User: How does this 93-residue minibinder sit on its target, a carboxymuconolactone decarboxylase-like domain-containing protein from Bacillota?

Target: MSYIDERKENGEMNKELVKSAPEIMKAFGDLHAEYTKESATTLVEKEMVALGISITIKCIPCMLAHITSFKKAGGTREQLVDVIKTCILMNGGPGTAYGAKALKMYDELD

Starting binder: GKATESDVNFVFMVLEIILNSGPDSDDEMFKIIESRLNPEQRKVFAKIKTAIKEEKPKVETDKQLRALEKEIADDRKELKKLMKEEVEYNKNQ

The predicted pose of the binder on its target:
Amino acid sequence: MSYIDERKENGEMNKELVKSAPEIMKAFGDLHAEYTKESATTLVEKEMVALGISITIKCIPCMLAHITSFKKAGGTREQLVDVIKTCILMNGGPGTAYGAKALKMYDELD
Amino acid sequence: GKATESDVNFVFMVLEIILNSGPDSDDEMFKIIESRLNPEQRKVFAKIKTAIKEEKPKVETDKQLRALEKEIADDRKELKKLMKEEVEYNKNQ
């Protein structure tokens, strides 16, 4: 099963969460909007930090979402490789395992 | 109530979920969005809804897909503009 398919499945599950808990999801939308505002860092830089965190906590759905946002913002494969290097330095083996997954997500997701 | 910036954020978060999702029915999700829109905004959203429900399943080529994606992106920008205008109007009242 591809990461494109997995992202679609996560989207279907997220629809049910929005229907079940619209108020907290609305508040989460506000949090996300604040995150994307122009600030000291660019959106690409913000997504690089989010990817480092997502890889570290081993959150596949987070990685799928942030790879999508990272690519949309113009993030490059080479920038992602640099994020992965930091994850390997800090996490060791899990950094390689989840870093490899993130790289495949980048190559598969549009 | 009056539309707020939070309503804009929520609508566009829900729309992003729909656009990254699989082929399941989005009728309930469309209603969630529509309930937060005024009539002018609903007209623009109806174009996005038609593109998702009726045009996207008929796409056969990469060229058609890119054209549809551009159409949806343009309509999303217009919808966001209209919603932000309403929010700004509400602040000045």

Model: Its first helix lies across a helical surface, with F10 and M13 against the target's M25. The following loop and second helix meet the target's E12, K15, V18 and K19. All structures and binding outcomes here are model predictions, not assay measurements.

User: Binder I17 rests on target G11 and N14, and M29 on target K15, V18 and K19, while N20 and P23 only graze the surface. Do I17->E, N20->D, P23->H and M29->E disrupt association?

Model: Yes, predicted association is badly disrupted, with no reliable pose. Charging two hydrophobic contact residues probably makes them costly to bury. The start remains the incumbent, the best design so far.

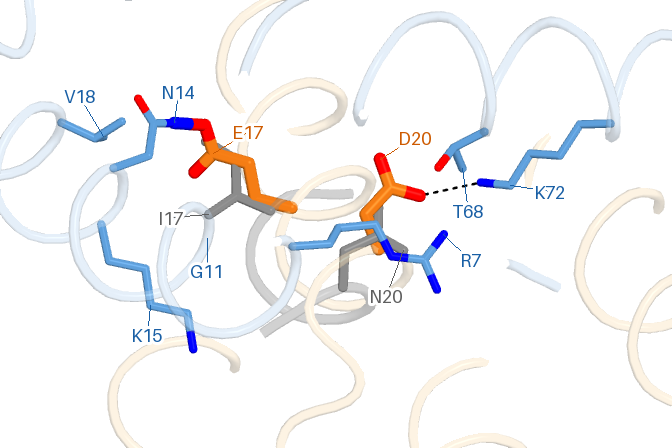
I17->E and N20->D near target G11, N14 and R7, with old side chains gray, new ones orange and target residues blue. These views use one predicted model apiece and draw its polar contacts as dashes; the text follows the consensus of the predictions, so the two can differ.

User: Binder S6 and N9 both hydrogen-bond to target D30. Do S6->Q and N9->D bring stronger binding than the incumbent's?

Model: No, predicted binding weakens sharply, and placement is uncertain. Aspartate cannot replace asparagine's donor amide and probably repels the target's D30.

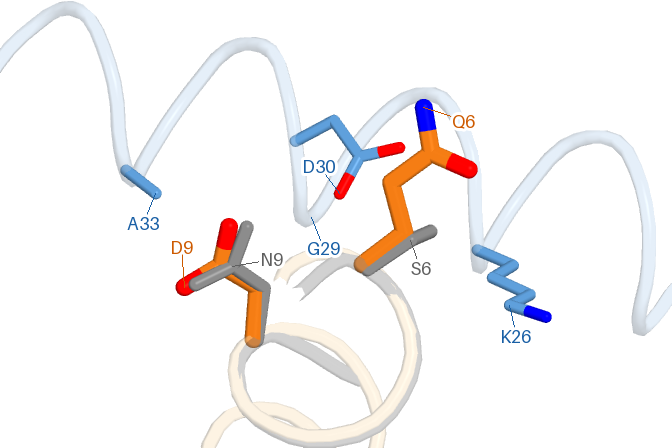
S6->Q and N9->D overlaid on the earlier pose, near target D30 and A33.

User: Binder M13 touches target M25, E28 pairs with target K19, and R42 and E85 make no lasting contact. How does binding shift with M13->F, E28->D, R42->K and E85->A?

Model: It shifts upward in the prediction, making this variant the incumbent. F13 reaches target M25, F28, G29 and H32, D28 keeps the salt bridge, and the loop gains hydrogen bonds to target E12 and K15. The ring's broader packing plausibly helps, though no mutation is tested alone.

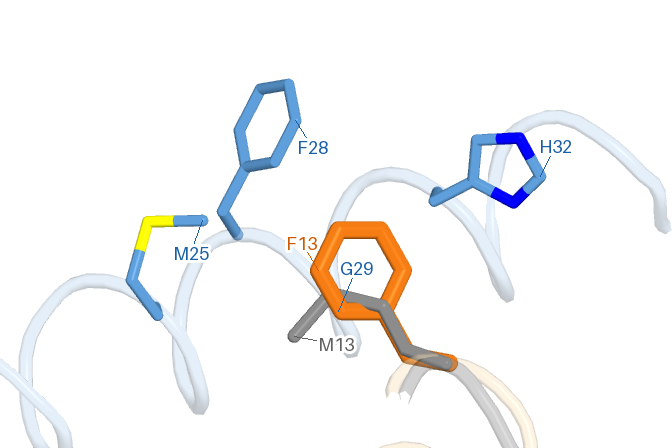
M13->F beside target M25, F28, G29 and H32.

User: Binder S6 bonds to target D30, N20 touches target R7, and E16 and R76 lie by target K72, one opposite in charge and one alike. Is binding better with S6->R, E16->V, N20->D and R76->Q?

Model: No, it is predicted to be much worse, without a dependable pose. Arginine could complement the target's D30 but may be too long for serine's place.

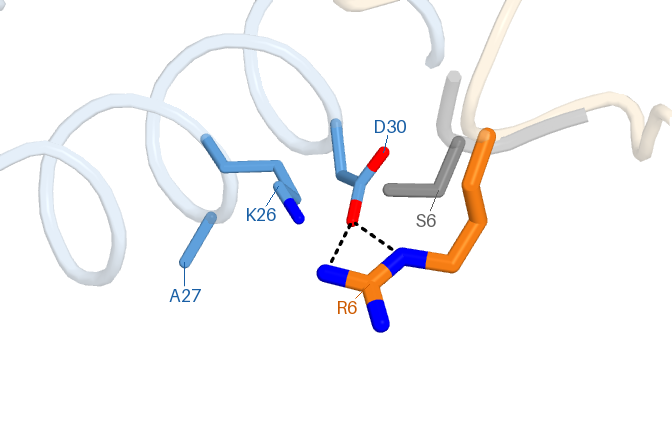
S6->R near target K26, A27 and D30.

User: Binder F10 lies against target V18, M25 and K26, and D28 pairs with target K19. Does the F10->L, D28->E variant enhance binding?

Model: No, it greatly reduces predicted binding. L10 retains only target K26, and the loop loses hydrogen bonds, while E28 keeps its salt bridge. Leucine seems too small to span the ring's hydrophobic patch.

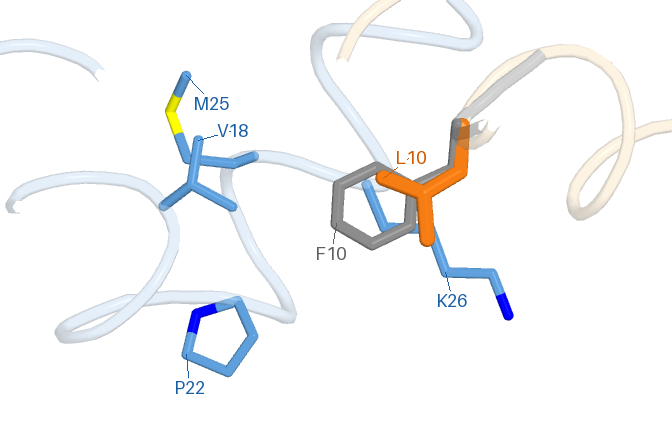
F10->L beside target V18, M25 and K26.

User: Binder D7, E16 and D28 pair with target K26, K72 and K19 respectively, and V14 brushes target V18. Do D7->P, V14->F, E16->N and D28->L disrupt association?

Model: Yes, severely, the model predicts. Those salt bridges vanish, the binder shifts, and S6 and N9 release target D30. F14 meets target G29 and L28 meets target V18 and K19, apparently poor compensation for the lost polar contacts.

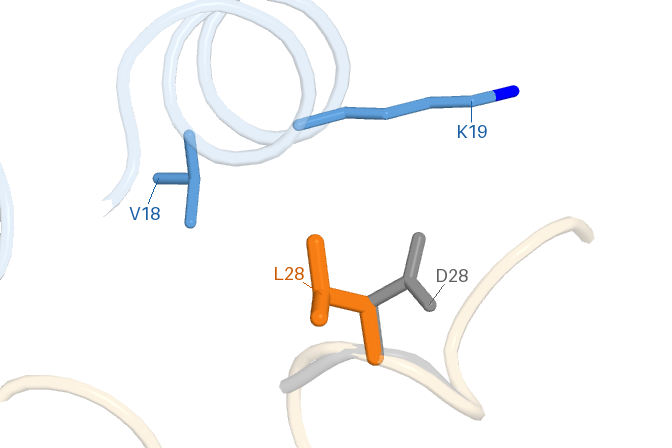
D28->L near target V18 and K19, with the old binder overlaid on the new pose.

User: Binder N20 touches target R7, S21 and D24 bond to target K15, D24 also to target E12, and R76 neighbors target K72. Do N20->G, S21->E, D24->N and R76->E strengthen binding?

Model: No, expected binding weakens greatly, and no convincing pose emerges. S21 sits against the target's G11, where glutamate may not fit.

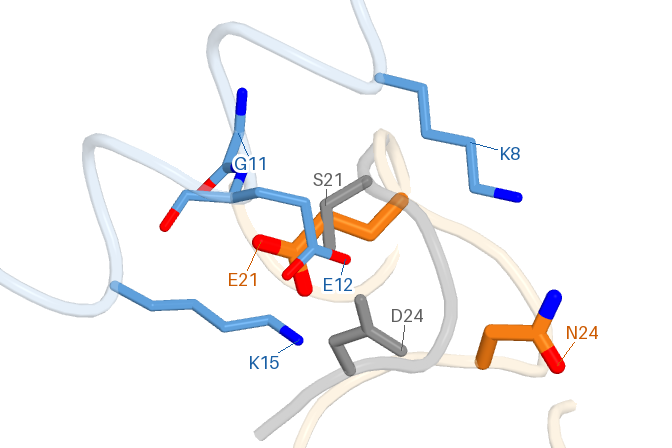
S21->E and D24->N near target G11, E12 and K15.

User: Binder D7 and F10 contact target K26, F10 also target V18 and M25, E16 target K72, and I17 target G11 and N14. How does binding shift with D7->S, F10->L, E16->N and I17->D?

Model: Steeply downward, by prediction, leaving the pose unresolved. The first helix probably suffers from losing hydrophobic bulk and charge pairs together.

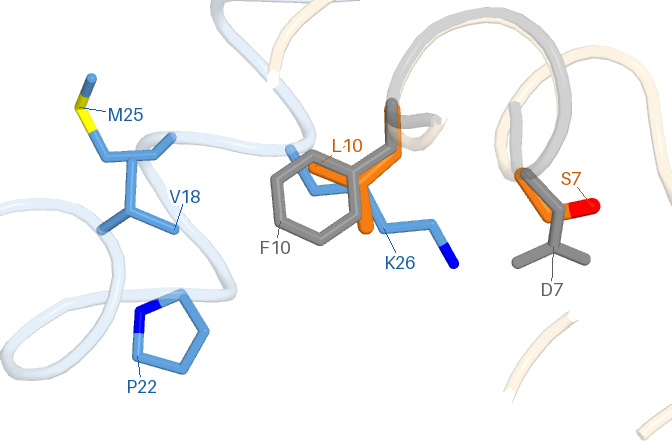
F10->L and D7->S overlaid on the earlier pose, near target V18, M25 and K26.

User: Binder D7 pairs with target K26, I17 meets target G11 and N14, N20 meets target R7, and S25 skims target K15. Is binding better with D7->P, I17->Y, N20->E and S25->H?

Model: No, far worse in the model, with no trustworthy placement. Proline removes a charge pair and may strain the helix, while tyrosine may crowd the target's helix.

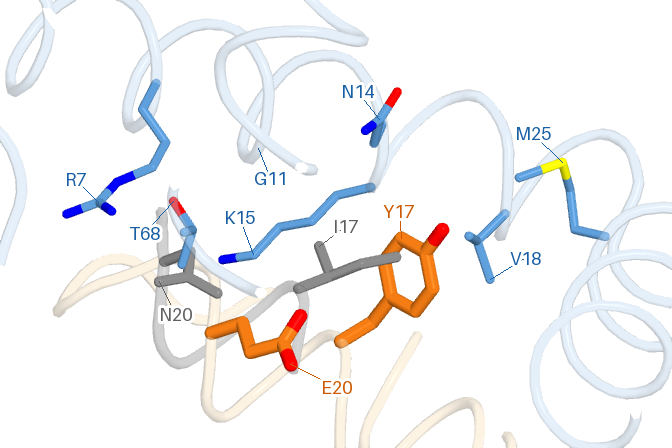
I17->Y and N20->E near target R7, G11 and N14.

User: Binder N20 touches target R7, S25 grazes target K15, D28 pairs with target K19, and M29 covers target K15, V18 and K19. Do N20->Q, S25->A, D28->E and M29->L enhance binding?

Model: No, despite their mild chemistry they cut predicted binding heavily and leave the pose uncertain. Branched leucine may fit less well than flexible methionine, but the contacts do not settle the cause.

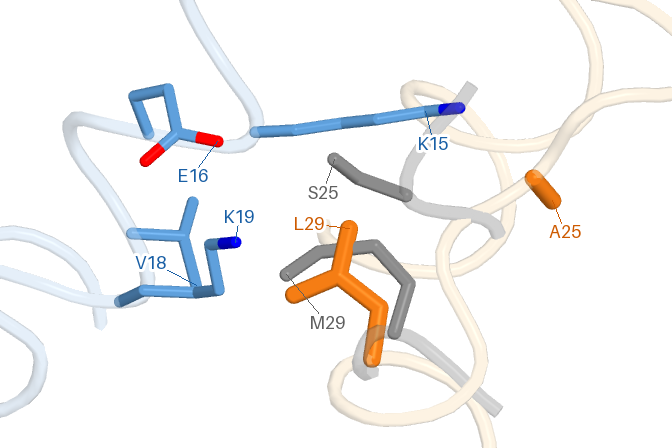
M29->L and S25->A near target K15, V18 and K19.

User: Binder F10 and M29 share target V18, which I32 brushes, and D28 pairs with target K19. Do F10->I, D28->R, M29->E and I32->K disrupt association?

Model: Yes, modelled association is strongly disrupted, with no credible pose. Hydrophobic cover shrinks, and the new positive charges probably repel the target's K19.

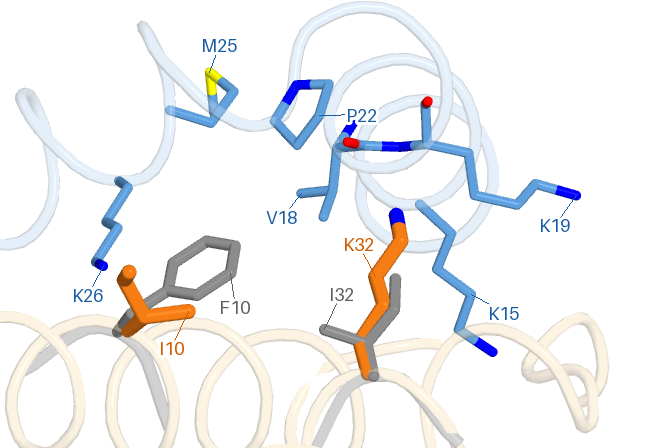
F10->I and I32->K overlaid on the earlier pose, near target V18, K19 and M25.

User: Binder S6 and N9 bond to target D30, G22's backbone bonds to target E12 and K15, and P23 skims both. Do S6->R, N9->L, G22->D and P23->Y bring stronger binding?

Model: No, predicted binding weakens drastically, and placement is unclear. Leucine cannot hydrogen-bond to the target's D30 through its side chain, and D22 may repel the target's E12.

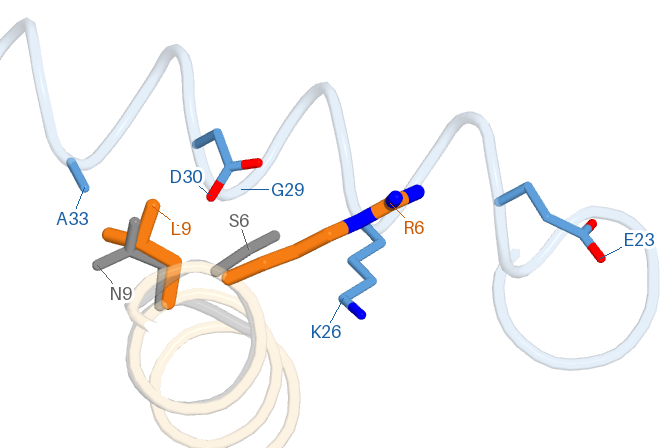
N9->L and S6->R overlaid on the earlier pose, near target D30 and A33.

User: Binder D7 pairs with target K26, I18 and S25 graze target K15, and R76 neighbors target K72. How does binding shift with D7->E, I18->L, S25->W and R76->K?

Model: The prediction shifts far downward. E7 keeps the salt bridge, but W25 adds little contact, S21 and G22 lose their bonds to target K15, and F10 leaves target V18. Tryptophan's bulk may unsettle the loop.

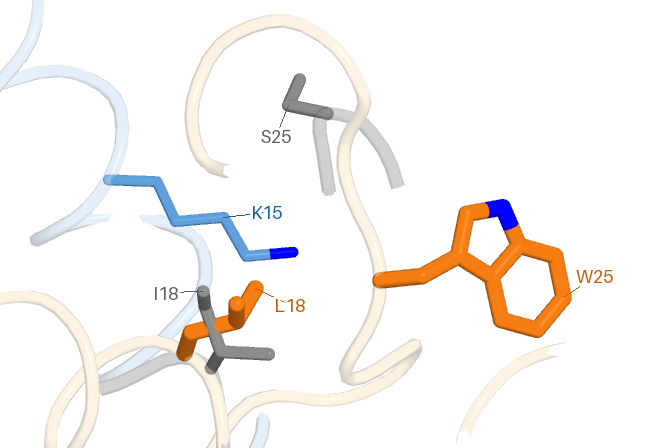
S25->W and I18->L near target K15, with the old binder overlaid on the new pose.

User: Binder G22 bonds to target E12 and K15, D28 pairs with target K19, R76 neighbors target K72, and T4 has no lasting contact. Is binding better with T4->N, G22->L, D28->E and R76->I?

Model: No, it is computed to be much worse. L22 gains packing against target K8 and E12, but D24's backbone bonds and position 28's salt bridge disappear. The loop's shape may depend on glycine's flexibility.

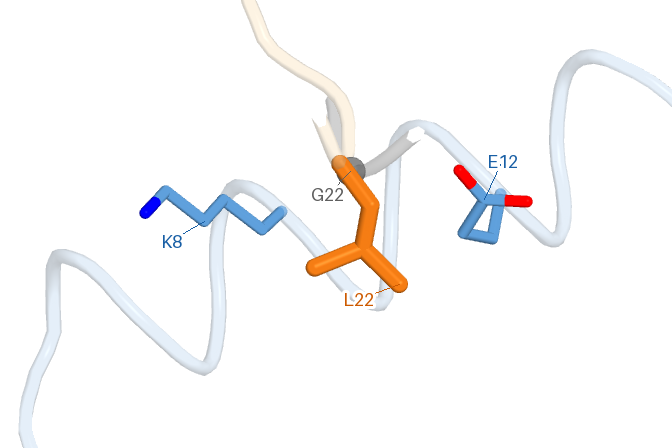
G22->L beside target K8 and E12.

User: Binder D7 pairs with target K26 and E16 with target K72, while S21 and D26 hold target K15. Do D7->H, E16->A, S21->N and D26->G enhance binding?

Model: No, they reduce predicted binding markedly, and no firm pose remains. Removing three acids probably costs attraction to this lysine-rich surface.

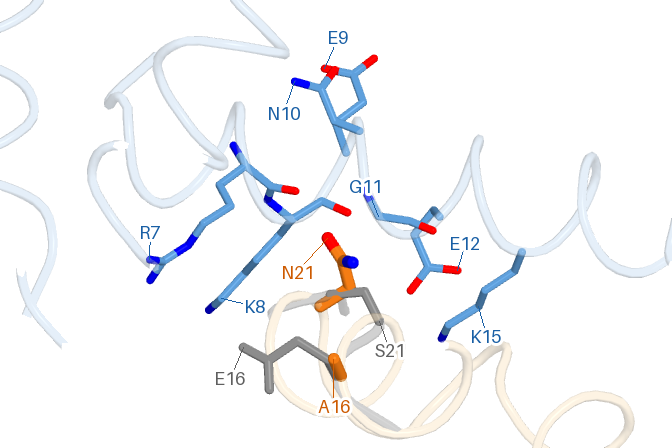
S21->N and E16->A overlaid on the earlier pose, near target G11, E12 and K15.

User: Binder E16 forms a salt bridge with target K72, and E55 has no lasting contact. Do E16->D and E55->N disrupt association?

Model: No, predicted association is promoted, and this variant becomes the incumbent. D16 loses the salt bridge, which is evidently dispensable, while the backbones of S25 and V59 gain bonds to target K15 and K8 respectively. The binder may settle differently, but neither mutation's own contacts explain the gain.

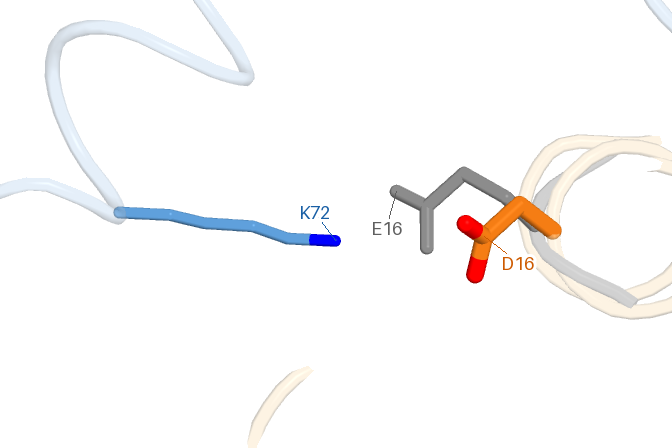
E16->D near target K72.

User: Which design is best overall?

Model: This incumbent, carrying M13->F, E16->D, E28->D, R42->K, E55->N and E85->A. It is predicted to bind far better than the start, with a confidently modelled interface.

Final binder: GKATESDVNFVFFVLDIILNSGPDSDDDMFKIIESRLNPEQKKVFAKIKTAIKENKPKVETDKQLRALEKEIADDRKELKKLMKAEVEYNKNQ

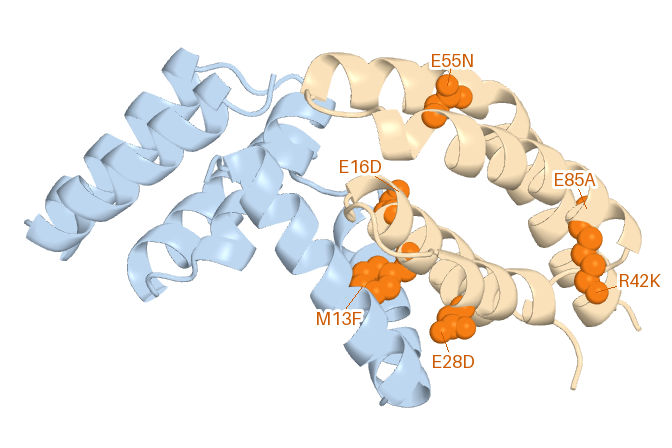
The final complex, with the target pale blue, the binder pale orange and side chains changed from the start as orange spheres.

User: What does this target want from a binder?

Model: The predictions favor a hydrophobic core: phenylalanines at binder positions 10 and 13 over the target's V18, M25, F28 and G29, flanked by I17 and M29. Compact hydrogen-bond donors at binder 6 and 9 suit the target's D30. Acids at binder 7, 26, 28, 62 and 69 pair with the target's K26, K15, K19, R7 and K72 respectively. The binder's loop from 21 to 25 favors small residues, including G22, with its backbone bonding to the target's E12 and K15.

Avoid shrinking F10, charging the hydrophobic contacts, crowding the loop or stripping several acids together. Since every variant combines mutations, these preferences for individual positions remain inferences.